Designing a minibinder for ribosomal-protein-alanine N-acetyltransferase

The target is ribosomal-protein-alanine N-acetyltransferase from Alphaproteobacteria.

Target sequence: MRKSITSLKGYHIEISNLKLNPLLMEIIHQKCFVKYWDEAYFSSLLNNQNYKIFIASDKNLFGFLIIQLAKDFAEVLTLAIDPKKRRLGIAYNLLKEAINWLALNNFSQLTLEVSVNNIPAQKLYQSLKFIEVGKRKNYYNLNGKLIDGLVYYKKI

Starting binder, the first parent: MDKIVEFETKDGKIRIASLKAANKYLGIEGKPQPGKEPFILPFKEEDKIILLAVLGDGRAIAFQEIKAPPEEHPKKLKEIQEEFKKLL

Co-folded model of the target and the binder:
Amino acid sequence: MRKSITSLKGYHIEISNLKLNPLLMEIIHQKCFVKYWDEAYFSSLLNNQNYKIFIASDKNLFGFLIIQLAKDFAEVLTLAIDPKKRRLGIAYNLLKEAINWLALNNFSQLTLEVSVNNIPAQKLYQSLKFIEVGKRKNYYNLNGKLIDGLVYYKKI
Amino acid sequence: MDKIVEFETKDGKIRIASLKAANKYLGIEGKPQPGKEPFILPFKEEDKIILLAVLGDGRAIAFQEIKAPPEEHPKKLKEIQEEFKKLL
Repeated sequence: MRKSITSLKGYHIEISNLKLNPLLMEIIHQKCFVKYWDEAYFSSLLNNQNYKIFIASDKNLFGFLIIQLAKDFAEVLTLAIDPKKRRLGIAYNLLKEAINWLALNNFSQLTLEVSVNNIPAQKLYQSLKFIEVGKRKNYYNLNGKLIDGLVYYKKI
Repeated sequence: MDKIVEFETKDGKIRIASLKAANKYLGIEGKPQPGKEPFILPFKEEDKIILLAVLGDGRAIAFQEIKAPPEEHPKKLKEIQEEFKKLL
């Protein structure tokens, strides 16, 4: 088993499916998204080998990245960081760690979708060499307003 | 504009179309493609998976729609990837 823990300034990033509290994941996700996922849904992901979860924590959990796996394809399902821990670079480090893990495990690609309105996230993905490869009309619904989604791709 | 060619496989129909025709059919707007290498994009919707491959220099799109509920998407994607990769 390859090393799954990376220590950073005042926190660490690790892969942990079995020690996470799905209620804490719901609480963080709710702080980040209007349409957040509930505890039961997070619990279902934690027990499923088709998903890999990267977490950021110090004393407590404050961020996580979930990717869905299918052979050598991977997709980012969600990236959530507690607003009280909005530090420059936490999301970048979670993604970088996932990209490294995917490379070590012979994955060929990582994809994701992001709202056209979420410019900070788009710039983050571009900084990690994702490229825009498509756009889905009316993919997101934000309080009844339909918003296009951009499709980003990274070859691993 | 209406050039969609179909052929059957064991996993359903595969369609080949121009970028414009495929985008219209799928409701997906294409963007500049990475390099000249083909690549495969999986899309998940509530009732299906769509595999889309950009062929050649981006002039042709191969795609396949597989009906499946969300809980079956990872399994179906694993099953159909290999056959779809043979198109590249």

All structures and outcomes here are computed predictions, untested by experiment.

Problem: What happens when the binder takes E29H, F43W, K78I and Q81E together?

Solution: Predicted affinity falls sharply, and the mutant cannot be placed reliably. In the parent, E29 forms a salt bridge with target K135, F43 rests against target R136 and V151, and K78 and Q81 hydrogen-bond to target N50 and the A70 backbone, respectively. No single substitution can be blamed.

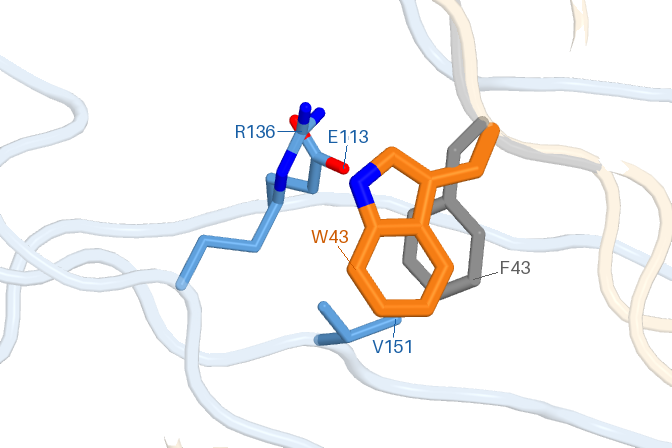
F43W overlaid on the parent's pose near target E113, R136 and V151, with the old side chain gray, the new one orange and target residues blue. Only one of the repeated predictions is pictured each time, with dashes for its possible hydrogen bonds; the discussion ignores those that don't recur across predictions.

Problem: How does E37I, in a binder loop, fare?

Solution: It is predicted to destabilize the complex severely. The parent's E37 pairs with target K155. Isoleucine cannot make that salt bridge, which may explain why no dependable binding mode emerges.

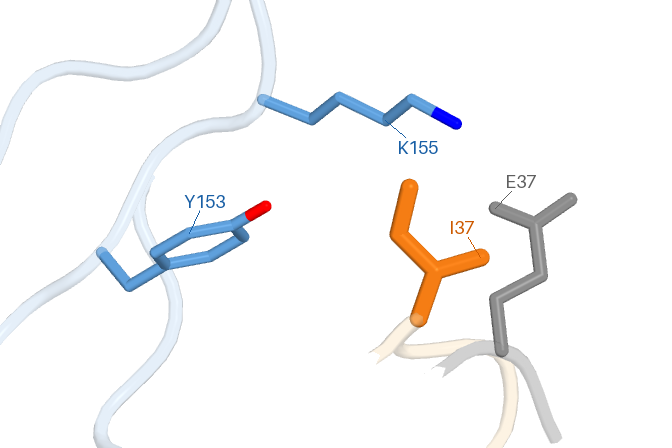
E37I overlaid on the parent's pose, beside target Y153 and K155.

Problem: What about E45F in the binder's second strand?

Solution: This is expected to reduce affinity greatly, leaving the binder's position uncertain. E45 forms a salt bridge with target R136. An aromatic ring can stack against arginine, but here it apparently cannot replace the negative charge.

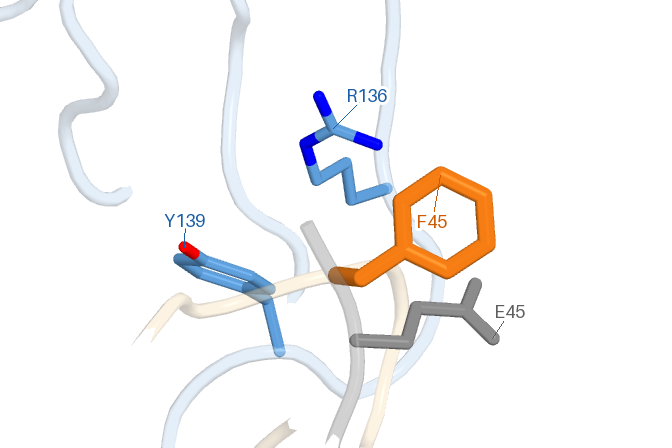
E45F with target R136 and Y139.

Problem: What does P74A do in the binder's second helix?

Solution: Predicted affinity rises, and this mutant becomes the parent. Both residues lie against target N50 and Q68, so the contacts do not explain the gain. Alanine may simply suit the helix better than proline.

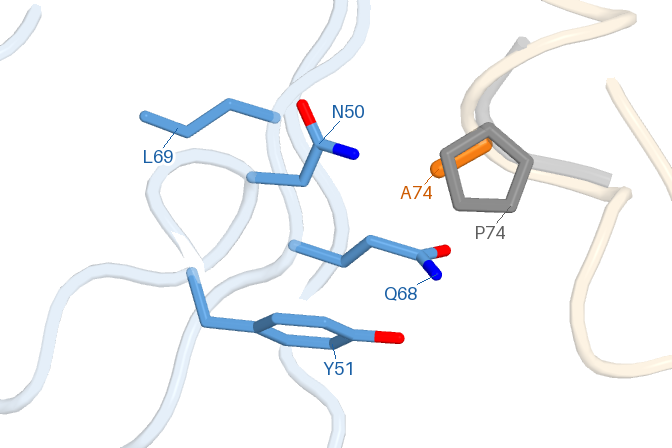
P74A among target N50, Y51, Q68 and L69.

Problem: Farther along that helix, what follows from Q81S?

Solution: It is predicted to diminish binding greatly. Glutamine hydrogen-bonds to the backbone of target A70 and leans on K71 and F73, whereas serine, probably too short, keeps no lasting contact. A new salt bridge from binder E82 to target K71 does not make up the loss.

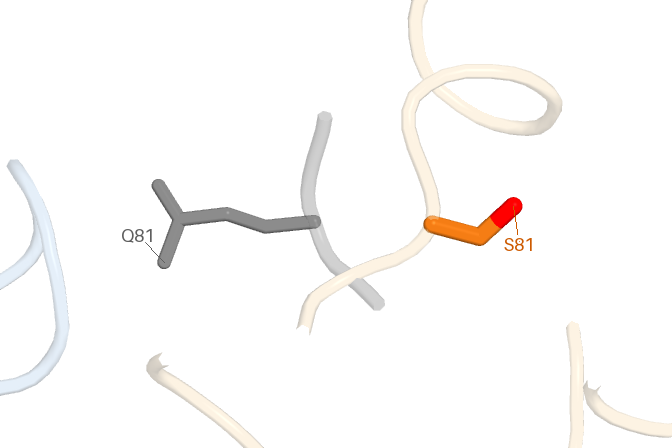
Q81S, with the parent overlaid on the mutant's pose.

Problem: How does the binder respond to G35K in a loop?

Solution: Predicted affinity drops steeply, with no trustworthy arrangement of the complex. G35 has no persistent target contact to lose. Perhaps the loop prefers glycine's flexibility, or the added positive charge is unwelcome near the target's lysines.

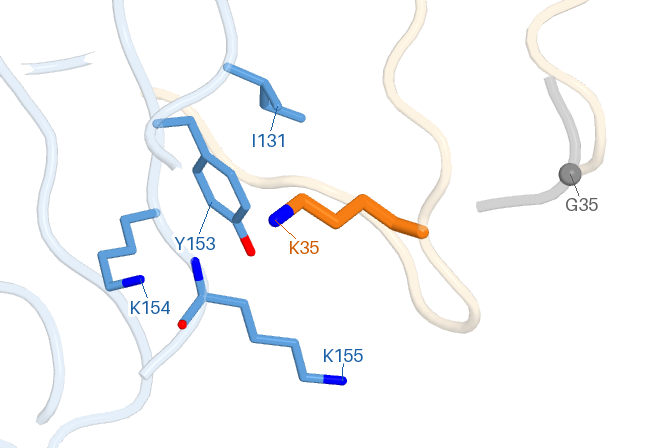
G35K overlaid on the parent's pose, near target I131, Y153, K154 and K155.

Problem: What if G35K comes with F39Y in the second strand?

Solution: The pair is expected to reduce affinity, though less than G35K alone. Binder Y39 keeps phenylalanine's contacts with target V133 and Y153, while K35 only grazes target I131. Binder I28 and Q33 lose their packing against target R136 and V133, respectively. Tyrosine seems to soften the harm done by lysine.

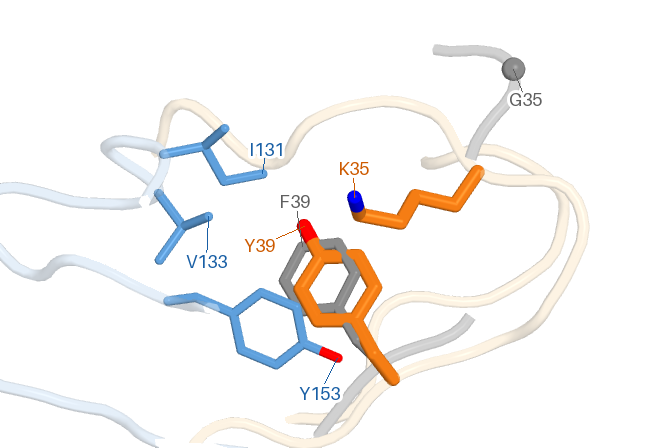
F39Y and G35K with target I131, V133 and Y153.

Problem: Where do I28L, Q33E, F39H and A74V lead?

Solution: Together they are predicted to destabilize the complex badly, and its geometry becomes unclear. All four alter interface positions: binder I28 meets target R136, Q33 and F39 share target V133, and A74 adjoins target N50 and Q68. Their separate effects are unknown.

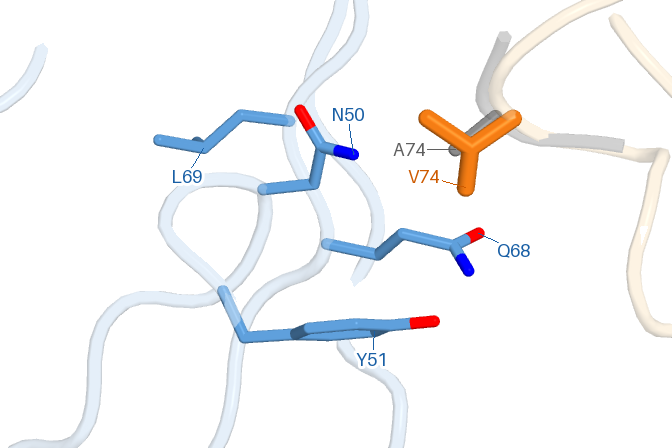
A74V among target N50, Y51, Q68 and L69.

Problem: What does I28T do alone, in the binder's first strand?

Solution: Predicted affinity plunges, and the mutant has no convincing placement. The parent's isoleucine lies against target R136. Smaller, more polar threonine may support that packing less well in this parent.

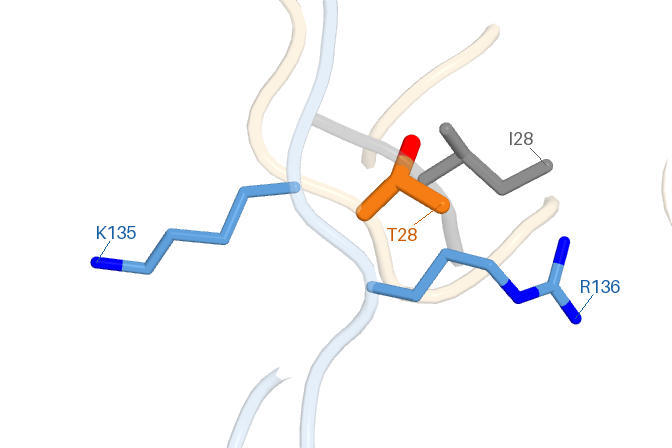
I28T beside target K135 and R136.

Problem: What comes of combining E29V, L41G, E45L and K85E?

Solution: The set is predicted to diminish binding severely, with no reliable structure to inspect. In the parent, E29 lies along target K135 and L41 covers target V133 and Y153. E45L removes the charge that pairs with target R136, and K85E reverses the one that pairs with target D72. Any of these could contribute.

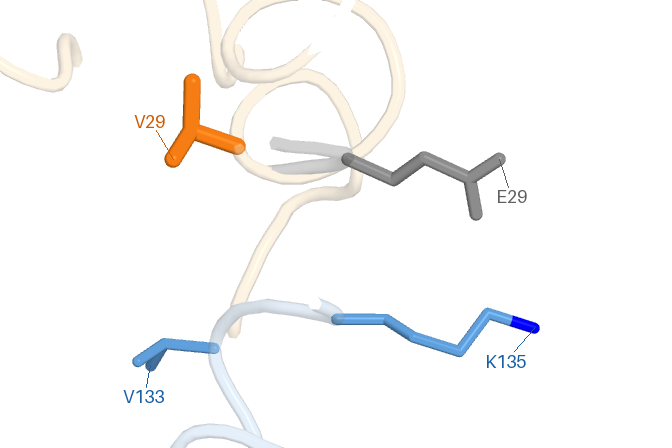
E29V overlaid on the parent's pose, with target V133 and K135.

Problem: How does F39Y fare alongside H73R in the second helix?

Solution: This mutant is expected to reduce affinity sharply, and its docking is uncertain. The parent's F39 touches target V133 and Y153, while its H73 has no regular partner on the target. These contacts offer no clear explanation.

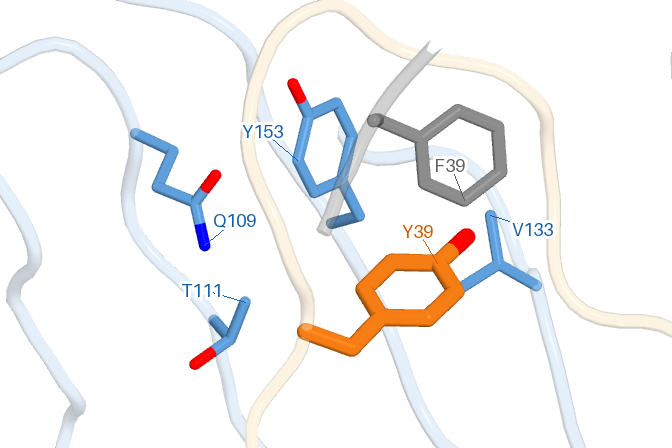
F39Y overlaid on the parent's pose, near target Q109, T111, V133 and Y153.

Problem: What do G30L and I40Y, in the first and second strands, bring?

Solution: They are predicted to stabilize the complex, and both enter the parent. Binder L30, like glycine, only brushes target V133 and G134. Y40 retains the contact with target F73 and the backbone hydrogen bond to target Q109, and now also rests against Q109. Elsewhere, binder P42 and L51 reach target E75 and F73, and binder Q81 shifts its hydrogen bond from the backbone of target A70 to that of K71.

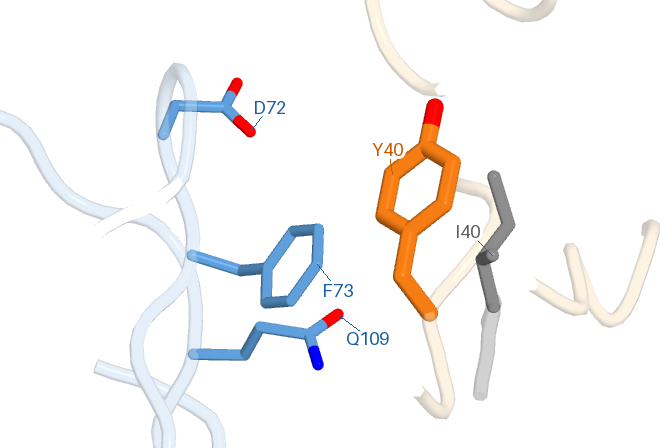
I40Y with target D72, F73 and Q109.

Problem: What if Y40I restores the isoleucine while L30 stays?

Solution: Predicted affinity is essentially unchanged, and the parent keeps Y40. Isoleucine still touches target F73 and bonds through its backbone to target Q109, although the new P42 and L51 contacts disappear. This suggests that G30L supplies much of the preceding gain, despite its faint contacts.

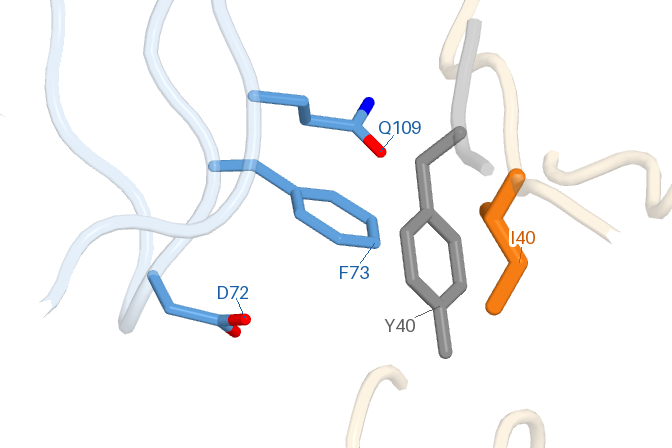
Y40I with target D72, F73 and Q109.

Problem: What is the effect of P38F in a loop with F43Y in the second strand?

Solution: Predicted affinity falls. Neither residue at binder position 38 engages the target steadily, and Y43 meets target R136 as phenylalanine does. However, binder E45 loses its salt bridge to R136, a plausible cause that cannot be assigned to either substitution.

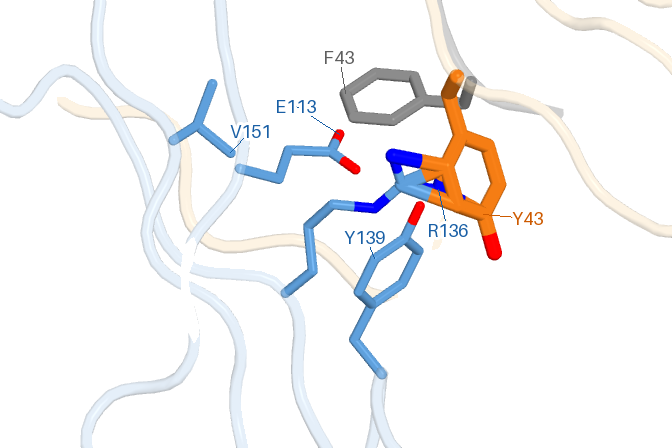
F43Y among target E113, R136, Y139 and V151.

Problem: What does F39Y do by itself?

Solution: It is predicted to boost binding and is carried forward. The ring stays against target Y153 but leaves V133, while binder Q33 gains contact with target I131. The added hydroxyl forms no evident bond to the target, so the reason is unclear. The earlier losses with F39Y may reflect its companions or the different parent.

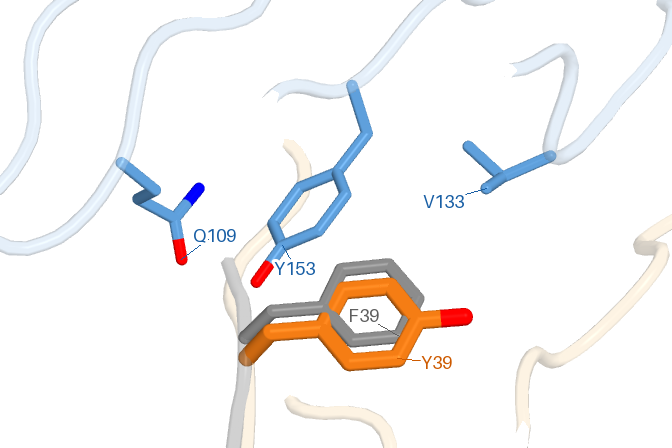
F39Y with target Q109, V133 and Y153.

Problem: How do R15P, I28T, K36E and F84L fare together?

Solution: They are expected to enhance affinity, and all four join the parent. Binder positions 15 and 84 remain without stable target contacts, and T28 keeps isoleucine's contact with target R136. In the loop, E36 forms a salt bridge with target K155, where K36 had no partner. Binder G27 gains a backbone hydrogen bond with target K137 and binder E29 a salt bridge with target K135, while binder K31 loses contacts with target E132 and V133. The charge reversal is an attractive explanation, but it is not isolated. I28T, so costly alone, is tolerated in this setting.

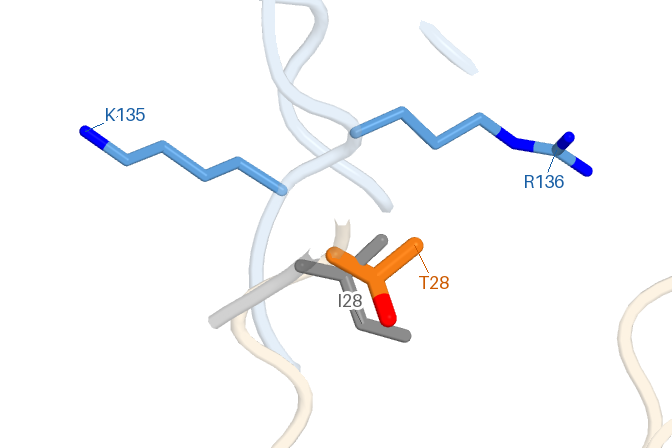
I28T beside target K135 and R136.

Problem: What does E37D do in the binder's loop?

Solution: Predicted affinity holds about level, so the parent stays. E37 now only skims target S108 and K155, and the shorter aspartate makes no sustained contact. Unlike E37I, this substitution preserves the charge, and binder E36 may have taken over the pairing with K155.

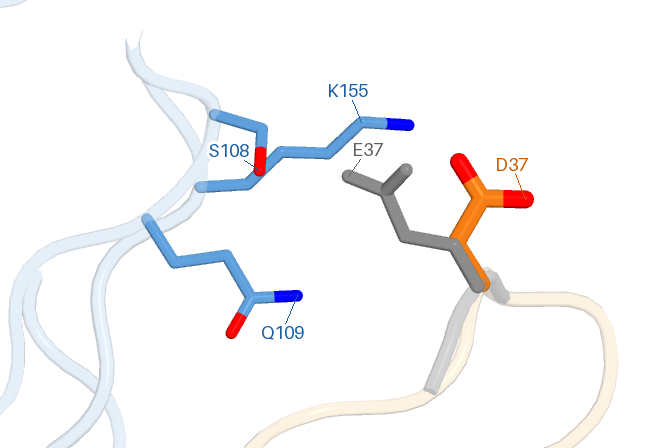
E37D with target S108, Q109 and K155.

The best design carries R15P, I28T, G30L, K36E, F39Y, I40Y, P74A and F84L. Its predicted affinity is far above that of the start, and its interface is modelled with confidence.

Final sequence: MDKIVEFETKDGKIPIASLKAANKYLGTELKPQPGEEPYYLPFKEEDKIILLAVLGDGRAIAFQEIKAPPEEHAKKLKEIQEELKKLL

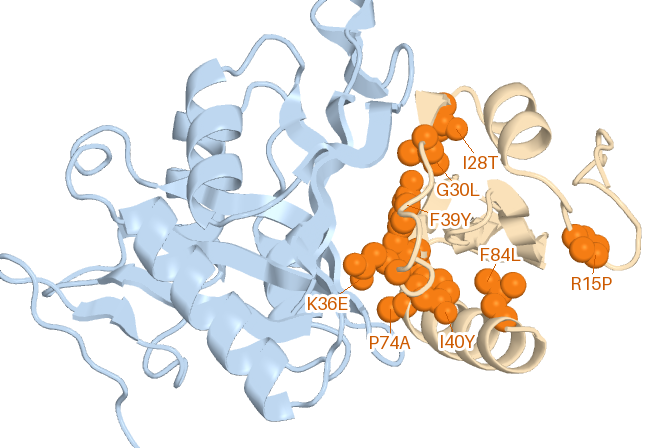
The final complex, with the target pale blue, the binder pale orange and side chains that differ from the start as orange spheres.

What does this target want from a binder? The predictions favor backbone pairing, from binder G27, E29 and K31 to target K137, K135 and V133, supported by hydrophobic and aromatic side chains. In the final model, binder L30 and L41 cover target V151, Y39 meets target V133 and Y153, and F43 lies against target R136. Either tyrosine or isoleucine at binder position 40 suits target F73.

They also favor complementary charges: acidic binder residues at 29, at 36 or 37, and at 45 for target K135, K155 and R136, although the last bridge is absent from the final model, and lysines at 44 and 85 for target E75 and D72. The binder's second helix does best with alanine at 74 and a long, hydrogen-bonding glutamine at 81.

The predictions argue against hydrophobic replacements for binder E37 or E45, lysine at 35 and serine at 81. Threonine at 28 calls for caution, since its effect appears to depend on the rest of the sequence.